Interviewer: How does an antibody Fv grip a surface that mixes acidic loops, greasy side chains and exposed backbone? Our target is a dinitrogenase iron-molybdenum cofactor biosynthesis domain-containing protein from the Terrabacteria group.

Target sequence: MKFAFLIMGDFNSTTDRAFIHNGQAQIIGVSNIQDATAVAKELYKDGIHCIELCGAFGEAGAKKIIDVTENKIPIGYITHLPEQYEVYKKFFNLNK

Starting Fv: VH: QVQLVESGPGRVKPSQTLSLTCTVSGDSIRNIFLSWNWIRQPAGKELEWIGRIGARGTTYYNPSLKSRVTISVDRSKNEFSLTLNSVTAADTAVYFCGRLLFVFGKDYWGQGTLVTVSS VL: AIQMTQSPSTLSASVGDRVTITCRASQDDYIIVAWYQQKPGKAPKLLIYDDSRLASGVPTRFSGSGSGTEFTLTISSLQPDDFASYYCQQQDNPFTFGRGTKVEIK

Backbone model:
Amino acid sequence: MKFAFLIMGDFNSTTDRAFIHNGQAQIIGVSNIQDATAVAKELYKDGIHCIELCGAFGEAGAKKIIDVTENKIPIGYITHLPEQYEVYKKFFNLNK
Amino acid sequence: QVQLVESGPGRVKPSQTLSLTCTVSGDSIRNIFLSWNWIRQPAGKELEWIGRIGARGTTYYNPSLKSRVTISVDRSKNEFSLTLNSVTAADTAVYFCGRLLFVFGKDYWGQGTLVTVSS
Amino acid sequence: AIQMTQSPSTLSASVGDRVTITCRASQDDYIIVAWYQQKPGKAPKLLIYDDSRLASGVPTRFSGSGSGTEFTLTISSLQPDDFASYYCQQQDNPFTFGRGTKVEIK
Repeated sequence: MKFAFLIMGDFNSTTDRAFIHNGQAQIIGVSNIQDATAVAKELYKDGIHCIELCGAFGEAGAKKIIDVTENKIPIGYITHLPEQYEVYKKFFNLNK
Repeated sequence: QVQLVESGPGRVKPSQTLSLTCTVSGDSIRNIFLSWNWIRQPAGKELEWIGRIGARGTTYYNPSLKSRVTISVDRSKNEFSLTLNSVTAADTAVYFCGRLLFVFGKDYWGQGTLVTVSS
Repeated sequence: AIQMTQSPSTLSASVGDRVTITCRASQDDYIIVAWYQQKPGKAPKLLIYDDSRLASGVPTRFSGSGSGTEFTLTISSLQPDDFASYYCQQQDNPFTFGRGTKVEIK
């Protein structure tokens, strides 16, 4: 099984990659949704089995990744438990 | 509490360089997961996105302005800046800085600063 | 760059009316849309993000829908506080705003 986790930020998706267990799992920094879709297409063509997305993708971002992988592989994105909502809001300065 | 404040001259002469600084408090421009934006609005006209910069200095610019615009960060002061060269009267606008974070349902805008290009 | 064509440019309505504002993107390049409200002399206020999710503190009479190249902001029952200008924005590289829709009292 090959797995990739995409994280959104000020990254270069060519160089901001980390691999574990001989590339069976990898983490890739992507700069925006368009960069993420290009990376996802590449991974899909190369036989990736599952892509996980950081919370910055949201539902709409995840749907774009599902589309470019033809709805043929598992695509997930990070959400938060209700009891963590206030912790999350404080950490990201989302209050008021 | 996150706060963004624009500062710089309110008037710039034609053909000169417009320079603005956005001072950020309550958040860090070193945060790799955020990006920092400049937006402008001429009186009675639509919003125009100018560009953005990330923590590592990666920039994206509006193609219509790219030849004249530079955005930079000063990590020691927690600030980011806009430089627009060769200004004309068409560059007269209210300039906003912003932390735009669509996924989390919260963004932060400065109050805006009017820059007038006139002799 | 993707152009956002927003319609109508001006809309006259009465309190209680259902208001619909549309944004069309010039091409389907994996667009995600936000909607902003702006009152004179103020910075824009985020209403809708991620195509359809309400921003913090926004009344439920506001809703967003759409995908691909067609996106809609709906105000189910217009209130006095809702007379303002509305802008769509797409999250692409570069970001693009629509030209705005002014919602005026009839």

Designer: HC and LC mark the antibody's heavy and light chains; unmarked residues are the target's. Numbering runs sequentially along each chain. Every structure and binding outcome here is computed, with nothing measured.

Interviewer: What does HC F104Y/LC D92S do to affinity?

Designer: It raises predicted affinity and becomes the baseline. In CDR-H3, HC Tyr104 keeps the phenylalanine's packing against Phe92 and Leu94 but loses Tyr88. In CDR-L3, LC Ser92 sheds a negative charge and the contact with Gln34. Neither substitution can be credited separately.

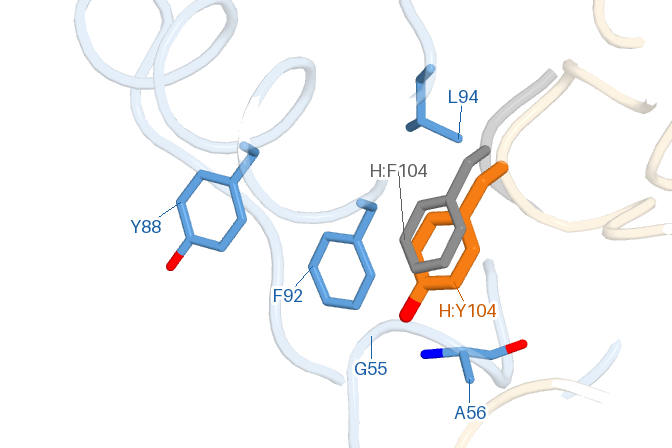
HC F104Y near Tyr88, Phe92 and Leu94, with the old side chain gray, the new one orange and target residues blue. Throughout, dashed lines are the polar contacts of just the one model drawn; the discussion ignores those that don't recur across predictions.

Interviewer: Could HC A55Y/R99V give a tighter hold?

Designer: No, a far looser one is predicted. HC Ala55 hydrogen-bonds through its backbone to Asp10, and HC Arg99 bonds to the Phe92 backbone. The mutant has no reliable placement, so crowding near Asp10 and loss of the arginine's bond are only possible explanations.

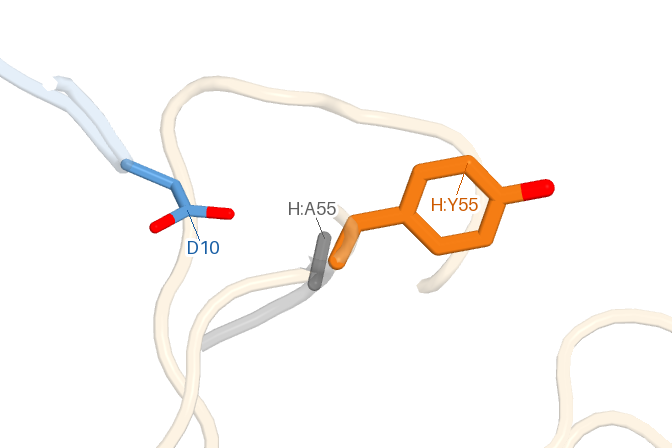
HC A55Y beside Asp10.

Interviewer: HC A55G: keep or toss?

Designer: Either; predicted binding is about the same, so the baseline stays. Glycine preserves the bond from CDR-H2 to Asp10, which uses the backbone and apparently needs no methyl group.

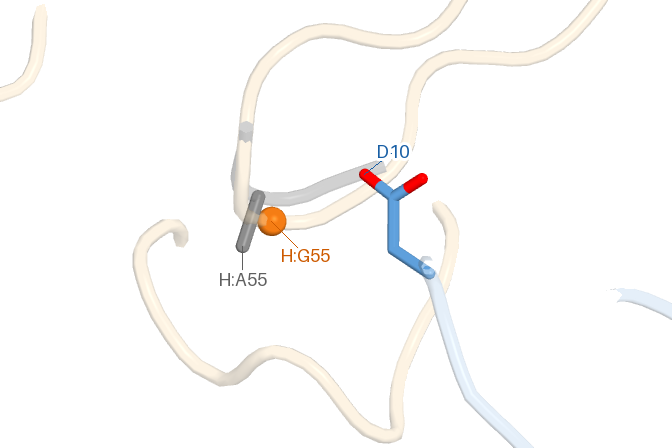
HC A55G beside Asp10.

Interviewer: Rate HC I32V as positive, negative or null for affinity.

Designer: Null, by prediction, so isoleucine stays. In CDR-H1, valine gives up packing against Asp10 but retains the backbone-to-backbone bond with it and still rests on Phe11. That seems to be enough.

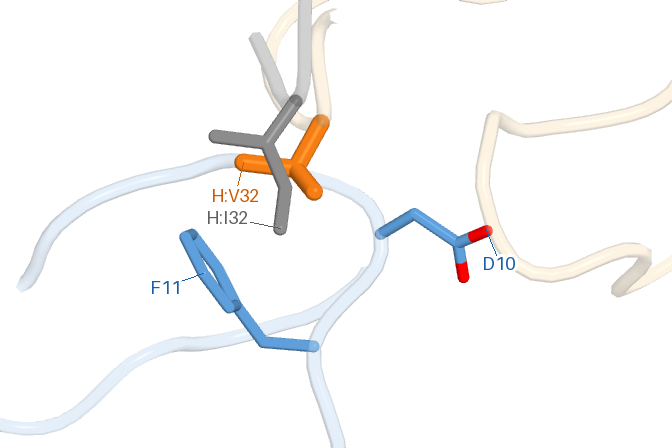
HC I32V with Asp10 and Phe11.

Interviewer: How does HC Y108I/LC I32V affect affinity?

Designer: It reduces predicted affinity. HC Tyr108 lies against Asn93 and bonds to the backbones of Asn93 and Asn95; isoleucine, lacking a hydroxyl, makes no lasting contact. In CDR-L1, LC Val32 trades Ala60 for Ile33 while keeping Lys64. I suspect the missing tyrosine, but either substitution could be responsible.

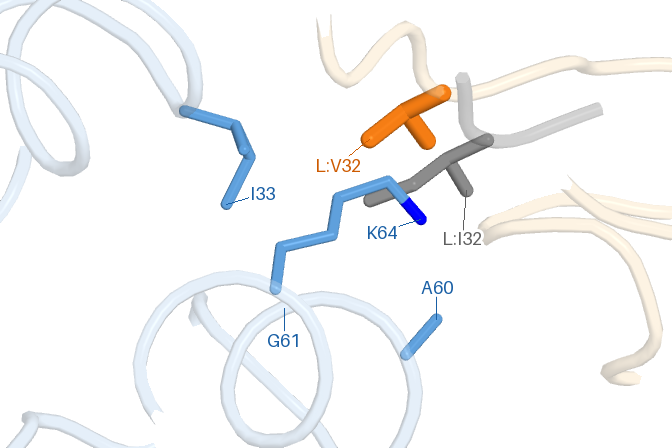
LC I32V among Ile33, Ala60 and Lys64.

Interviewer: Might LC D51T tighten the hold?

Designer: No, the modelled hold is far looser. LC Asp51, in CDR-L2, only grazes Ala60, and threonine has no consistent contact. HC Tyr104 loses Phe92, but that also happens in neutral mutants, so the contacts don't explain this drop.

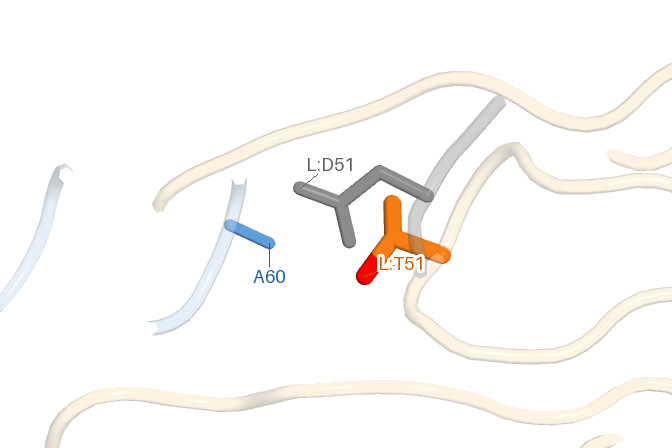
LC D51T near Ala60.

Interviewer: Keep or toss HC A55G/V103G?

Designer: Keep; predicted binding improves, making this the baseline. HC Val103 presses against Ala56, whereas glycine hardly reaches it. HC Gly55 retains its Asp10 bond, and the HC Gly57 backbone adds another. Since HC A55G alone is neutral, HC V103G probably matters, by itself or in combination, perhaps by letting the loops settle differently.

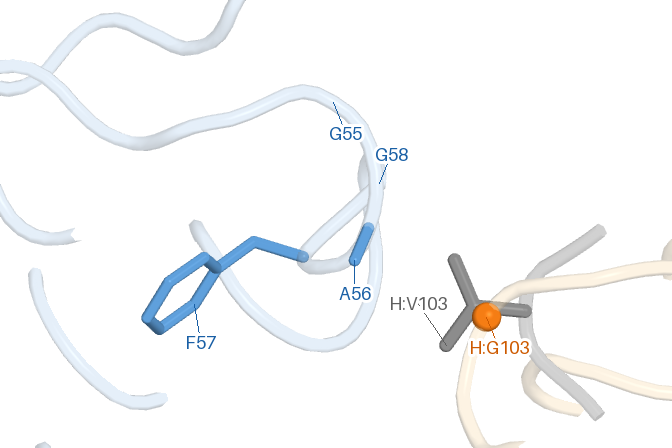
HC V103G beside the target stretch from Gly55 to Gly58.

Interviewer: Is HC R56Y/F102Y positive, negative or null?

Designer: Strongly negative for predicted affinity. HC Arg56 forms a salt bridge with Asp16 and lies against Asp10 and Phe11; tyrosine retains only its backbone bond to Asp10. HC Tyr102 meets Met8 as phenylalanine does. Losing the charge pair is a plausible cause, though the added hydroxyl at HC 102 could also cost something.

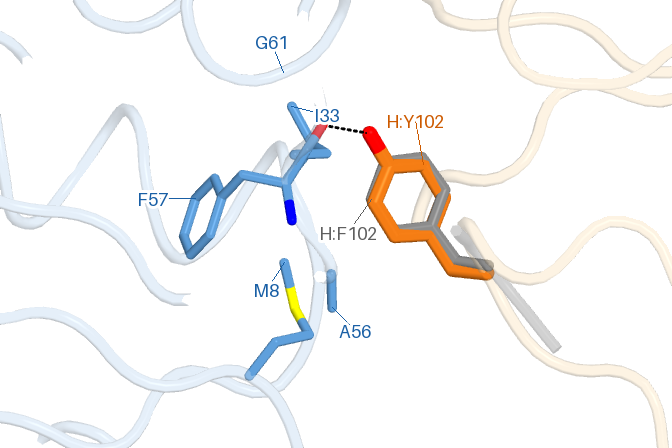
HC F102Y with Met8, Ile33, Ala56 and Phe57.

Interviewer: What happens to affinity with HC R99H?

Designer: It is predicted to fall. In this baseline, HC Arg99 reaches from CDR-H3 to the backbones of Phe92 and Asn93. Histidine holds neither, probably because it is too short to donate hydrogen bonds to those carbonyls.

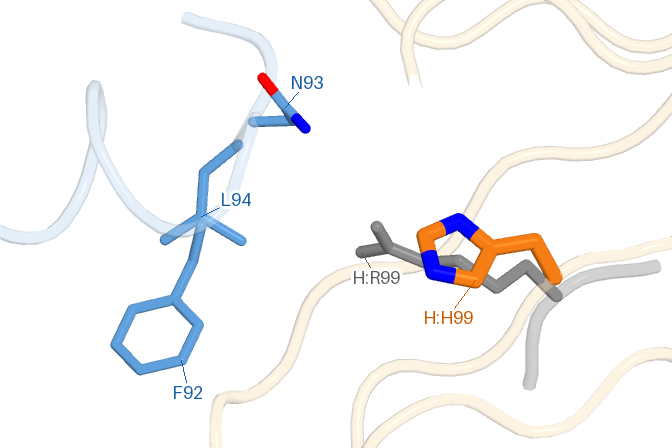
HC R99H near Phe92, Asn93 and Leu94.

Interviewer: Could HC F102V/LC D50E strengthen the grip?

Designer: No, the computed grip loosens. HC Phe102 packs against Met8, while the smaller valine merely brushes Ala56. LC Glu50, like the aspartate, only skims Phe57 through Ala60, now also Ala56. Lost hydrophobic packing may be the cause, but the substitutions aren't separated.

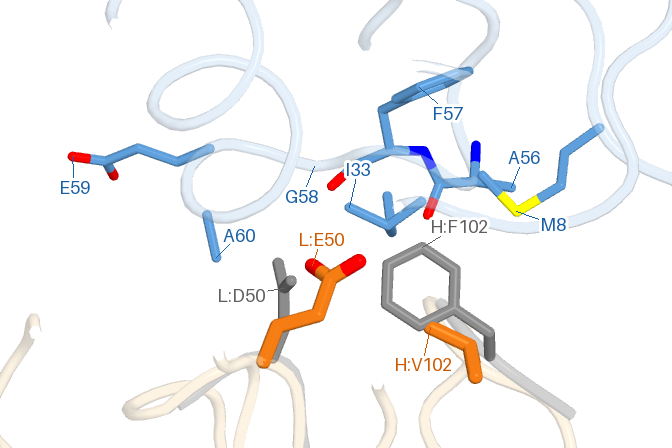
HC F102V/LC D50E with Met8, Ile33 and Ala56 through Ala60.

Interviewer: HC I32V on the current baseline: keep or toss?

Designer: Either; expected binding is essentially unchanged, and isoleucine stays. Valine preserves the backbone bond to Asp10 and packs against both Asp10 and Phe11, so the extra carbon again looks dispensable.

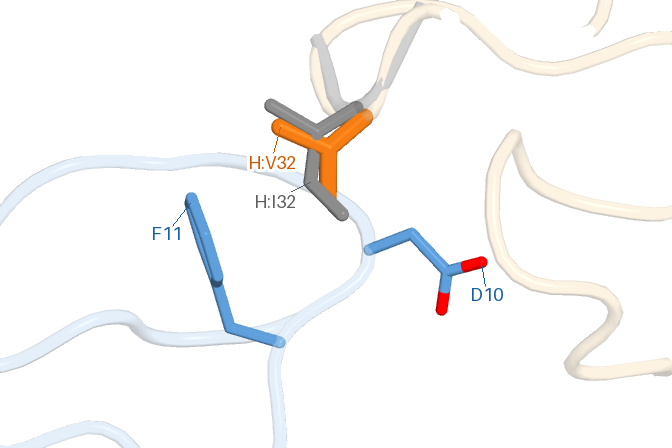
HC I32V beside Asp10 and Phe11.

Interviewer: How would you rate LC D50Y for affinity?

Designer: Strongly negative, the prediction says. Where aspartate makes glancing contact, tyrosine bonds to the Ala56 and Phe57 backbones and packs against both residues and Ala60. Elsewhere, LC Tyr30 swaps its Lys41 bond for Asp67, and LC Asn93 loses Gln34. The ring may shift the light chain unfavorably despite its new contacts.

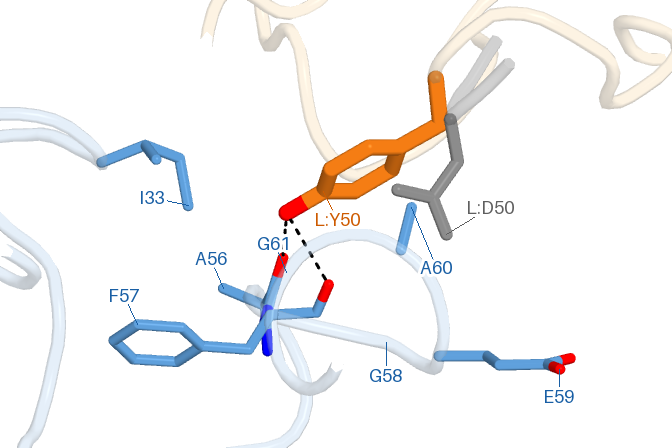
LC D50Y with Ala56, Phe57 and Ala60.

Interviewer: What does LC Q91N do to affinity?

Designer: It raises modelled affinity and joins the baseline. Glutamine at this CDR-L3 position has no stable target contact, whereas asparagine hydrogen-bonds to Gln34, as the LC Tyr30 backbone now does too. The shorter amide seems better placed, outweighing lost heavy-chain contacts with Met8, Ser31 and Phe92.

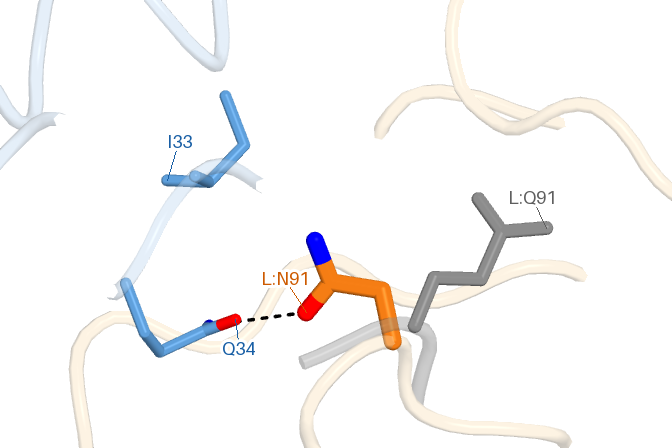
LC Q91N near Ile33 and Gln34.

Interviewer: Could HC G54E/LC I32K hold the target more tightly?

Designer: No, the predicted hold is far looser. HC Gly54 sits just within reach of Asp10, and LC Ile32 nestles against Ile33 and Ala60. No dependable arrangement emerges for the mutant. Glutamate might repel Asp10, and lysine might bury a charge in a nonpolar patch.

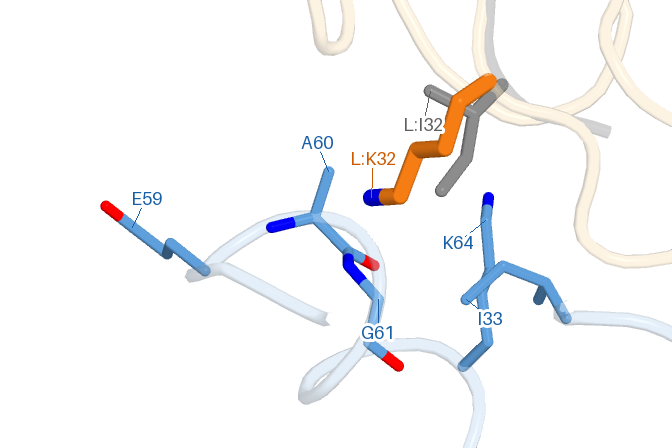
LC I32K laid onto the baseline's pose, near Ile33, Ala60 and Lys64.

Interviewer: HC L100Y: keep or toss, binding-wise?

Designer: Keep; computed binding improves, and the baseline takes it. Neither leucine nor tyrosine steadily touches the target. However, HC Arg99 switches its bond from the Asn93 backbone to that of Phe92, HC Leu101 gains packing against Phe92, and HC Phe102 regains Met8, while some Asp10 contacts go. I infer that tyrosine helps shape CDR-H3.

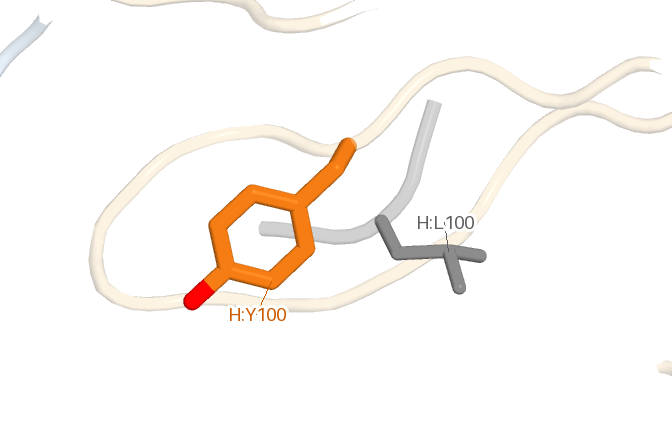
HC L100Y, with no target residue close enough to be drawn.

Interviewer: Positive, negative or null for LC Y30G?

Designer: Negative for predicted affinity. LC Tyr30, in CDR-L1, lies across the helical residues Thr37, Lys64 and Val68. Glycine keeps the backbone bond to Gln34 but loses all that packing, which suggests the ring itself contributes.

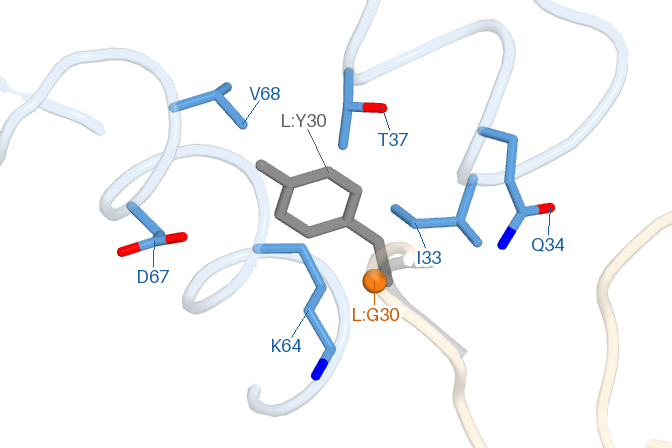
LC Y30G with Gln34, Thr37, Lys64 and Val68.

Interviewer: Which design is best overall?

Designer: The one carrying HC A55G/L100Y/V103G/F104Y and LC Q91N/D92S. It is predicted to bind far better than the start, with a confidently modelled interface.

Final Fv: VH: QVQLVESGPGRVKPSQTLSLTCTVSGDSIRNIFLSWNWIRQPAGKELEWIGRIGGRGTTYYNPSLKSRVTISVDRSKNEFSLTLNSVTAADTAVYFCGRYLFGYGKDYWGQGTLVTVSS VL: AIQMTQSPSTLSASVGDRVTITCRASQDDYIIVAWYQQKPGKAPKLLIYDDSRLASGVPTRFSGSGSGTEFTLTISSLQPDDFASYYCQQNSNPFTFGRGTKVEIK

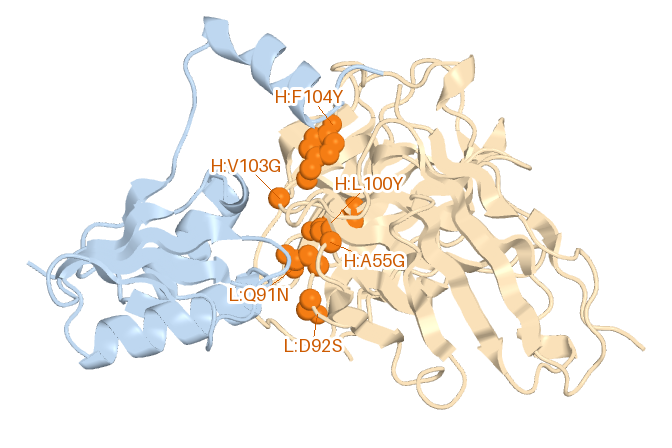
The final complex, with the target pale blue, the binder pale orange and side chains that differ from the start as orange spheres.

Interviewer: So what does this target want from a binder?

Designer: At the acidic loop, the predictions favor backbone hydrogen bonds to Asp10, a small residue at HC 55, and arginine at HC 56 opposite Asp16. Isoleucine or valine at HC 32 covers Phe11. Around Phe92 and Asn93, they favor long hydrogen-bond donors, HC Arg99 and HC Tyr108. Elsewhere in CDR-H3, they favor HC Phe102 against Met8, HC Tyr104 against Leu94, glycine at HC 103, and HC Tyr100 as probable support.

On the helices, they favor an aromatic ring at LC 30, a nonpolar side chain at LC 32 and a short amide at LC 91 for Gln34. They argue against tyrosine at LC 50 and threonine at LC 51. Less certainly, because those substitutions come in pairs, they also disfavor bulk at HC 55 and new charges at HC 54 or LC 32.